The starting design is an antibody Fv whose heavy chain sits over a mostly helical patch of the target, a regulatory protein from Streptococcus suis, while its light chain meets the target's N-terminus. Every structure and binding effect described here is computed, not measured.

Target sequence: MNHLIVREHNSLFKIMFQDIFYISTDQENPRILNIITSDHVYRKYGSLKDIEIEAFLTFTRCHRKFLVNLEKVLSIDKQNRKLIFKNKNIRSIECSRRNFKKVEQIWDSI

Starting design: VH: QVQLVQSGAEVKKPGSSVKVSCKASGGKFLKYMDSWVRQAPGQGLEWMGGIIPDLGAANYAQKFQGRVTITADESTSTAYMELSSLRSEDTAVYYCARLVRIGGSDVILYWGRGTLVTVSS VL: DIQMTQSPSTLSASVGDRVTITCRASEGVSNYLAWYQQKPGKAPKLLIYKDSTLQSGVPSRFSGSRSGTEFTLTISSLQPDDFATYYCQQKDGTRITFGGGTKVEIK

Predicted structure:
């Protein structure tokens, strides 16, 4: 699949992987994923691990809480290990120390 | 670019197993999936399964589930495909094939030359 | 698994002919399609990806298109180098399916 299906109220949404900036676990309920797009933050039950496997060529694990689409990243702040997105309205996210070197290498190669 | 070098041709008896290797060299793709595709004489391409070495996650086509095992050794940049309980209809050329993302699309960009496996009594 | 039905299985044509090869997915496919060319004794090579994007070095006489679950590969004016077998390929998550192939032969 190249998309997620998300149910919000009485509607189903098909969210293409290429339109997702990052996916995070919810702070209050780790079984809920926040799916960040340019227009909306969708929420669904799921596992980052399952999406990481299914969409490995699209998303990169940069933190235990984050999967990122590095094609959406404009710049990397090396001092704070932050990924800054091409869309200024999308909040930057932090990479863990463990993942940062790999993330930087992948981002540089695409 | 990436070169995929496969182990040599093999002749096997029915009921035995075969393990084909695929060593990668060159190239700069840090994200990839290694797949195995076979082609019986005069037949089409048949995907058998693949592995994401970074995650150790393998997936198999339904037809081969239970008979095929795909593994990878990142330290040697080598992937392996083992097919058990061989039958004469398993006679085929076995390709390793590397998927990468180009232009927002996931494609097999690199193919090994193939390994002929002949199963005969 | 999604099945890809490719037609025709064999096609006889002359140099200069317009050739059309079709793949149909068994269910709705939102993923991009790729096309591969294979000559006897050789591994396949990528021809088209993203339904219609030509890989580097592929002549402009090749084109691809999509309409719903139906995908077409067109060779506008067949050349001697184009006699080969063509395969469509889709990917769904980690799973890959090829079409049955179309052998393009000299008439």
């Amino acid at each position: 699949m190249n998309h997620l299906i998300v149910r919000e109220h009485n509607s189903l949404f098909k969210i293409m992987f290429q339109d997702i900036f990052y996916i995070s676990t919810d702070q209050e309920n780790p079984r809920i994923l926040n799916i960040i797009t340019s227009d909306h933050v969708y929420r669904k039950y799921g596992s980052l691990k399952d999406i990481e496997i299914e969409a490995f060529l699209t998303f990169t694990r940069c933190h235990r809480k984050f999967l990122v689409n590095l094609e959406k990243v404009l710049s990397i702040d090396k001092q704070n290990r932050k990924l800054i997105f091409k869309n200024k309205n999308i909040r930057s996210i932090e990479c863990s120390r463990r993942n940062f070197k790999k993330v930087e290498q992948i981002w540089d190669s695409i | 670019q990436v070169q995929l070098v496969q182990s040599g041709a093999e002749v096997k008896k029915p009921g035995s197993s075969v393990k084909v290797s695929c060593k990668a060299s060159g190239g700069k793709f840090l994200k990839y999936m290694d797949s195995w595709v076979r082609q019986a004489p005069g037949q089409g391409l048949e995907w058998m399964g693949g592995i994401i070495p970074d995650l150790g996650a393998a997936n198999y086509a339904q037809k081969f589930q239970g008979r095929v095992t795909i593994t990878a050794d990142e330290s040697t940049s080598t992937a392996y495909m083992e097919l058990s309980s061989l039958r004469s209809e398993d006679t085929a050329v076995y390709y390793c094939a590397r998927l990468v993302r180009i232009g927002g699309s996931d494609v097999i960009l690199y193919w090994g030359r193939g390994t002929l496996v002949t199963v005969s009594s | 698994d999604i099945q890809m039905t490719q037609s025709p299985s064999t096609l006889s044509a002359s140099v200069g002919d317009r050739v059309t090869i079709t793949c149909r997915a068994s269910e709705g496919v939102s993923n991009y399609l790729a096309w591969y060319q294979q000559k006897p004794g050789k591994a396949p090579k990528l021809l088209i990806y993203k339904d219609s994007t030509l890989q580097s070095g592929v002549p402009s006489r090749f084109s691809g298109s999509r309409s719903g679950t139906e995908f077409t590969l067109t060779i506008s004016s067949l050349q001697p180098d184009d006699f080969a077998t063509y395969y469509c390929q889709q990917k769904d998550g980690t799973r890959i399916t090829f079409g049955g192939g179309t052998k393009v032969e000299i008439k």

Numbering is sequential along each chain, and binder residues are marked heavy or light. Heavy Ile52, Asp54, Leu55 and Ala57 gather around target Ile53 and Phe56. Heavy Lys31 hydrogen-bonds to the target backbone, and heavy Arg101 forms a salt bridge with target Glu71. Each variant is built on and compared with the baseline, the best design so far.

## Variant 1

Q: What happens with glycine in place of heavy Tyr32 and tyrosine in place of light Asn31?

A: Predicted binding is weaker, so neither change is kept. Light Tyr31 still rests against target Asn2 but loses asparagine's hydrogen bonds to it and the contact with target Met1. Heavy position 32 only grazes the target either way, though glycine may loosen its loop.

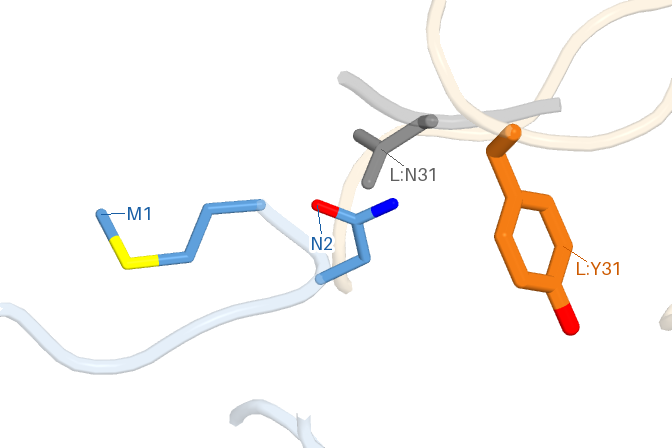
Tyrosine (orange) in place of light Asn31 (gray), beside target Met1 and Asn2 (blue). These views use one predicted model apiece and draw its polar contacts as dashes; the text counts only contacts that most of the models share.

## Variant 2

Q: How does tyrosine fare in place of heavy Ile52?

A: The variant is predicted to bind far worse and is dropped. Isoleucine fits against target Ile53 and Phe56, whereas tyrosine meets Phe56 and Leu57. The larger ring may suit this hydrophobic spot poorly.

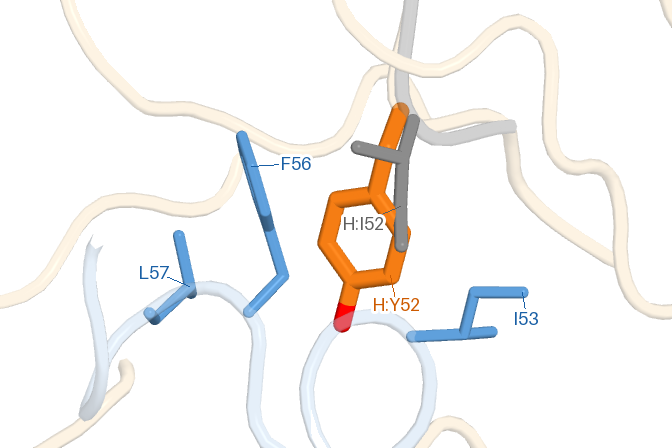
Tyrosine in place of heavy Ile52, with target Ile53, Phe56 and Leu57.

## Variant 3

Q: What about proline in place of heavy Leu55?

A: The modelled interaction gets much weaker, and leucine stays. It covers target Glu52, Ile53 and Phe56, while proline makes no lasting contact. Lost packing is the likely cause, perhaps along with backbone strain.

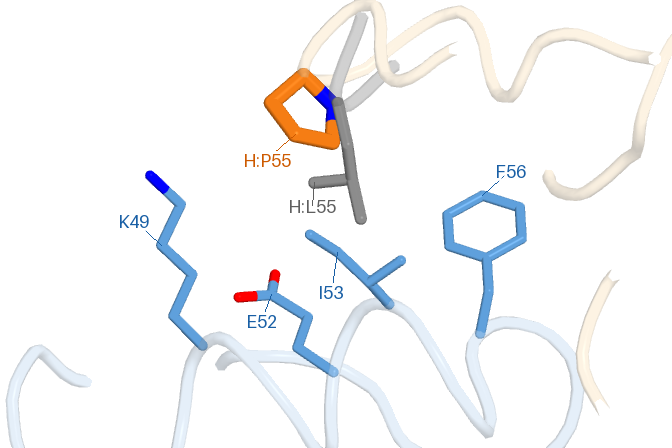
Proline in place of heavy Leu55, with target Glu52, Ile53 and Phe56.

## Variant 4

Q: What follows from glutamate in place of heavy Asp54 and glutamine in place of heavy Leu55?

A: The pair is expected to reduce affinity sharply and is discarded. The binder shifts, and the salt bridge from heavy position 54 to target Lys102 disappears. Glutamine hydrogen-bonds to the backbone of target Ile53, but may be too polar to substitute for leucine.

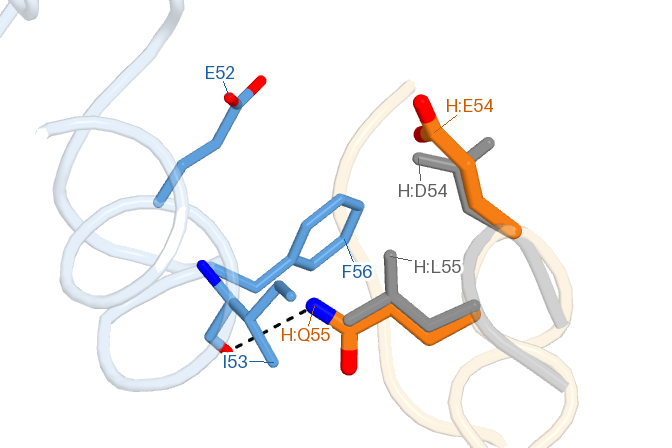
Heavy Glu54 and Gln55 near target Glu52, Ile53 and Phe56, with the old binder overlaid on the new pose.

## Variant 5

Q: What if phenylalanine stands in place of heavy Arg101, and asparagine in place of heavy Asp106?

A: Predicted binding is far weaker, so the baseline holds. Phenylalanine cannot reproduce arginine's hydrogen bond to target Thr58 or its salt bridge with Glu71. Asparagine keeps aspartate's contact with target Leu57, which points toward the lost arginine, though neither change is tested alone.

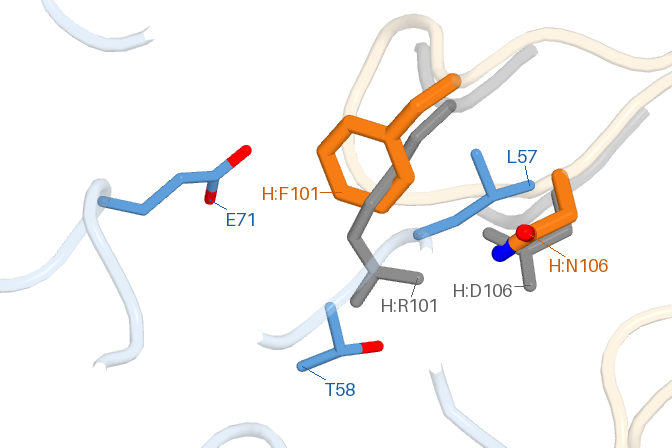
The new heavy Phe101 and Asn106, with target Leu57, Thr58 and Glu71.

## Variant 6

Q: How about valine in place of heavy Leu30 and alanine in place of light Ser30?

A: Predicted binding is about the same, and neither is adopted. Valine gives up contact with target Gln105 and Ile106, and alanine loses side-chain hydrogen bonds to target Asn2 and His3. These may matter little, or be offset by a new hydrogen bond from heavy Arg101 to the target backbone.

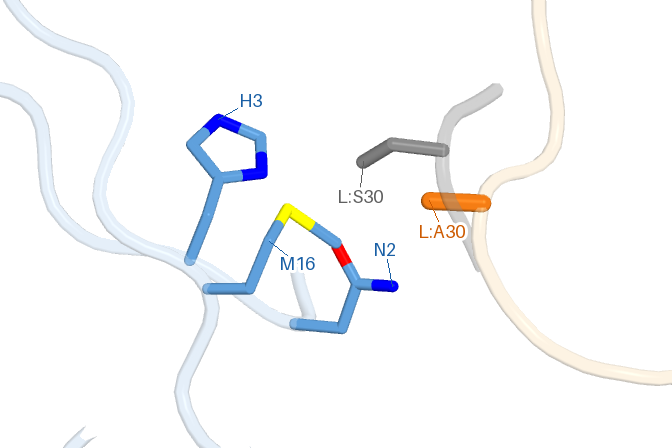
Alanine in place of light Ser30, with target Asn2, His3 and Met16.

## Variant 7

Q: What does serine do in place of light Tyr32?

A: This variant is predicted to bind more tightly and becomes the baseline. Tyrosine only brushes target Gln18, and serine has no stable contact. Heavy Met33 now meets target Leu57, while light Ser30 loses hydrogen bonds. Removing the ring may let the binder settle differently, but the contacts give no clear explanation.

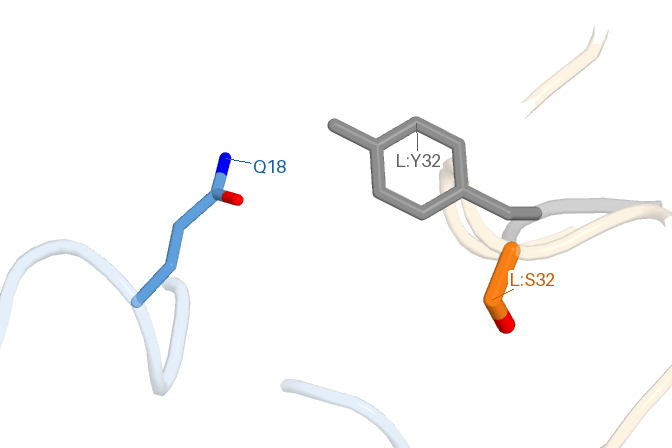
Serine in place of light Tyr32, with target Gln18.

## Variant 8

Q: What comes of phenylalanine in place of heavy Asp106?

A: The modelled interaction gets far weaker, so aspartate remains. The ring reaches target Phe56 and Thr58 as well as Leu57, but heavy Ile52 loses target Ile53 and heavy Asp54 loses target Phe56. Added bulk seems to disturb existing packing.

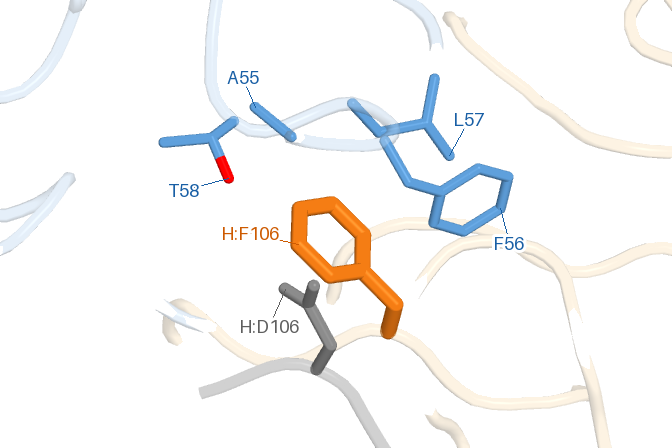
Phenylalanine in place of heavy Asp106, with target Phe56, Leu57 and Thr58.

## Variant 9

Q: And glutamine in place of heavy Asp54, with asparagine in place of heavy Leu55?

A: The design is predicted to bind much more weakly and is set aside. The salt bridge to target Lys102 goes, and asparagine only skims target Glu52, Ile53 and Phe56. Heavy Ile52 and Ala57 also lose target Ile53, suggesting that the loop's hydrophobic grip loosens.

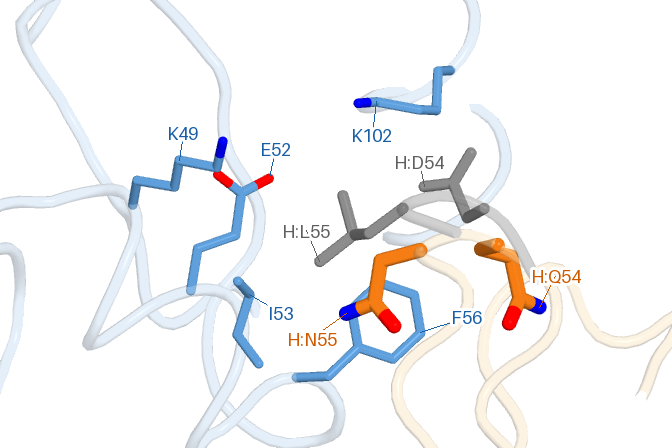
The new heavy Gln54 and Asn55, with target Ile53, Phe56 and Lys102.

## Variant 10

Q: What is the effect of tryptophan in place of heavy Tyr32?

A: Expected affinity hardly moves, and tyrosine stays. Both rings lie at the fringe of target Phe56 and Leu57, so the larger one adds no packing.

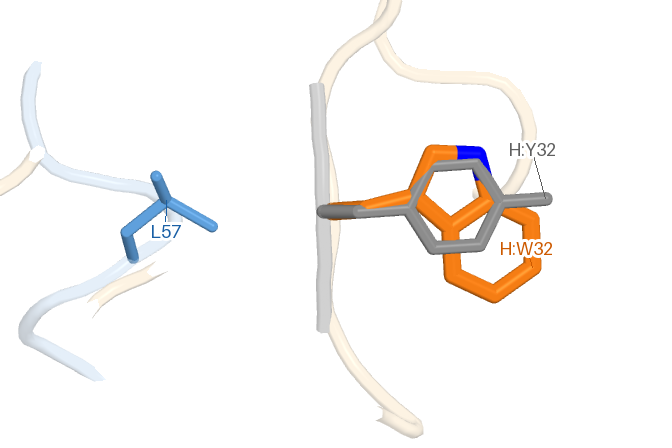
Tryptophan in place of heavy Tyr32, with target Leu57.

## Variant 11

Q: What about serine in place of heavy Tyr32 and proline in place of light Ser30?

A: Predicted binding is much weaker, and both are dropped. Neither original residue has much target contact, yet heavy Met33, Ile52 and Asp54 each lose an interaction. The ring may support the surrounding loops, or proline may distort its own.

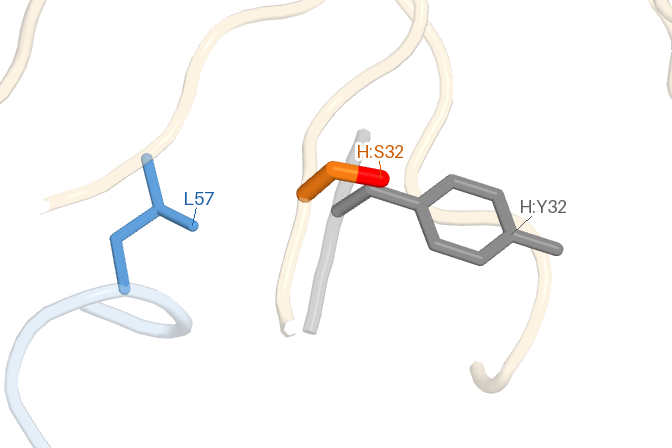
Serine in place of heavy Tyr32, with target Leu57.

## Variant 12

Q: What happens with phenylalanine in place of heavy Ile52 and glutamate in place of heavy Leu99?

A: The changes are expected to reduce affinity greatly and are not kept. The modelled pose is too uncertain for its contacts to be read. Crowding at target Ile53 and Phe56, or a charge near target Leu57, are only possible explanations.

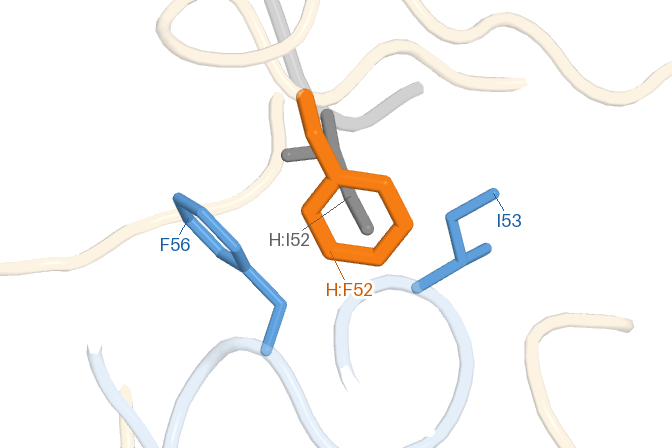
Phenylalanine in place of heavy Ile52, with target Ile53 and Phe56.

## Variant 13

Q: How do isoleucine in place of heavy Lys28 and aspartate in place of light Ser30 fare?

A: The modelled interaction is essentially unchanged, and the baseline stands. Heavy position 28 engages the target in neither form, and aspartate, like serine, only grazes the N-terminus.

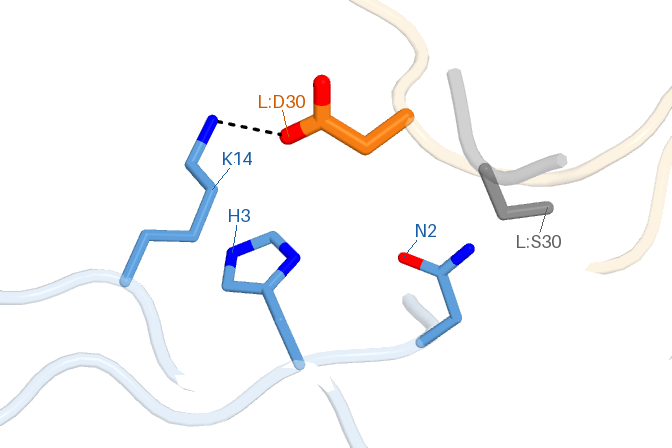
Aspartate in place of light Ser30, with target Asn2, His3 and Lys14.

## Variant 14

Q: What does lysine do in place of heavy Asp54?

A: The variant is predicted to bind about as well and is not adopted. Reversing the charge removes the salt bridge to target Lys102 but preserves contact with target Phe56, so the bridge appears dispensable.

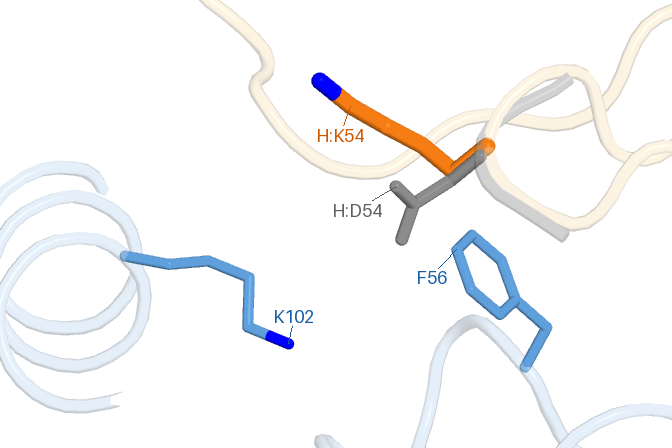
Lysine in place of heavy Asp54, with target Phe56 and Lys102.

## Variant 15

Q: What if glutamate stands in place of both light Asp92 and light Gly93?

A: This design is predicted to bind worse, leaving the baseline intact. Light position 92 loses its hydrogen bond to the backbone of target Met1. Light Glu93 touches Met1 but also presses against target Glu54, where like charges may repel.

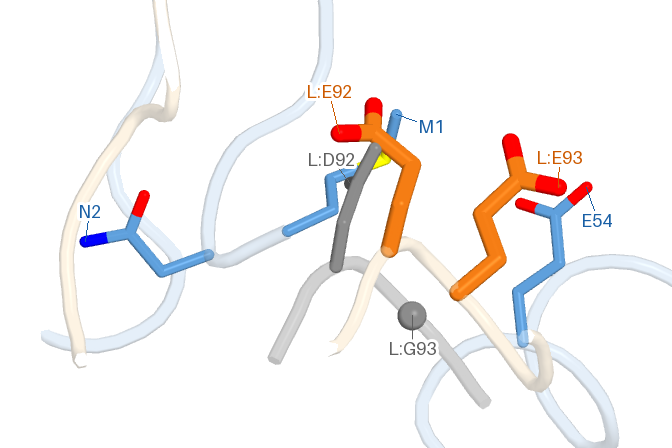
The new light Glu92 and Glu93, with target Met1, Asn2 and Glu54.

## Variant 16

Q: How about valine in place of heavy Ala57?

A: Predicted binding is similar, so alanine stays. Both contact target Ile53. Elsewhere, gains and losses around target Ile53, Phe56 and Leu57 seem to cancel.

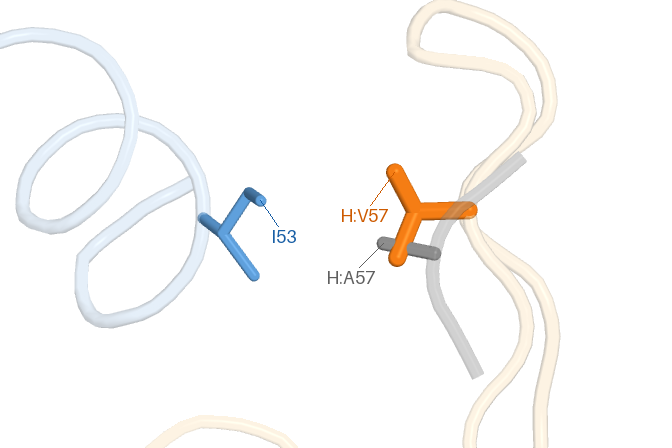
Valine in place of heavy Ala57, with target Ile53.

## Variant 17

Q: What follows from phenylalanine in place of heavy Tyr32?

A: Expected affinity stays level, and tyrosine is retained. Either ring just brushes target Phe56 and Leu57, and the hydroxyl appears unnecessary.

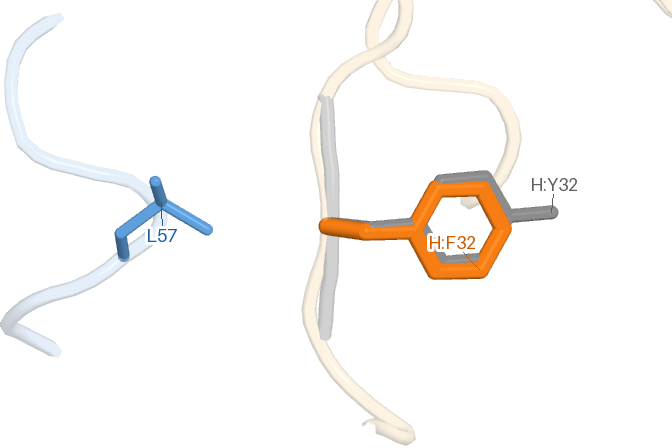
Phenylalanine in place of heavy Tyr32, with target Leu57.

## Variant 18

Q: What comes of proline in place of heavy Leu30 and glutamate in place of heavy Asp54?

A: The modelled interaction gets stronger, and both changes enter the baseline. Proline keeps target Ile106 and trades Gln105 for Ser109, while glutamate retains the contact with target Phe56 and the bridge to Lys102. Heavy Met33 also gains target Phe56, although heavy Leu55 loses target Ile53. A stiffer loop or glutamate's longer reach could help, but their contributions cannot be separated.

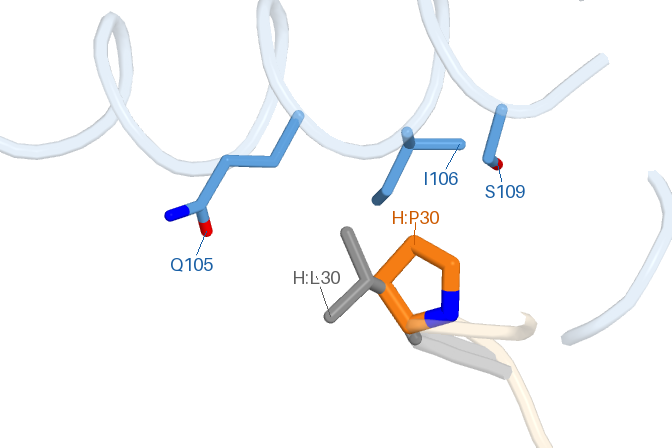
Proline in place of heavy Leu30, with target Gln105, Ile106 and Ser109.

## What the target wants

The best design overall carries light Ser32, heavy Pro30 and heavy Glu54. It is predicted to bind better than the start, with a confidently modelled interface.

Final design: VH: QVQLVQSGAEVKKPGSSVKVSCKASGGKFPKYMDSWVRQAPGQGLEWMGGIIPELGAANYAQKFQGRVTITADESTSTAYMELSSLRSEDTAVYYCARLVRIGGSDVILYWGRGTLVTVSS VL: DIQMTQSPSTLSASVGDRVTITCRASEGVSNSLAWYQQKPGKAPKLLIYKDSTLQSGVPSRFSGSRSGTEFTLTISSLQPDDFATYYCQQKDGTRITFGGGTKVEIK

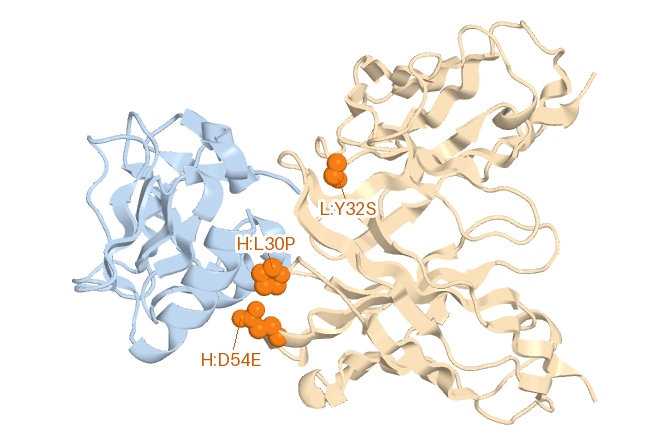
The final complex, with the target pale blue, the binder pale orange and the changed side chains as orange spheres.

The predictions favor aliphatic cover over target Ile53, Phe56 and Leu57, supplied by heavy Ile52, Leu55 and Met33, with alanine or valine at heavy position 57. Around this core, they favor keeping polar partners: heavy Arg101 for target Thr58 and Glu71, and light Asp92 for target Met1, though each is only changed alongside another residue. Heavy Lys31, never varied, holds the target backbone.

They also favor small serine over tyrosine at light position 32, and heavy Pro30 together with heavy Glu54. Heavy position 54 tolerates either charge, and heavy position 32 accepts every aromatic ring tried.

The predictions argue against proline at heavy position 55 and aromatic bulk at heavy positions 52 and 106, even where it adds contacts. On the less direct evidence of paired changes, they also disfavor polar residues at heavy position 55, small ones at heavy position 32, and extra negative charge beside target Glu54.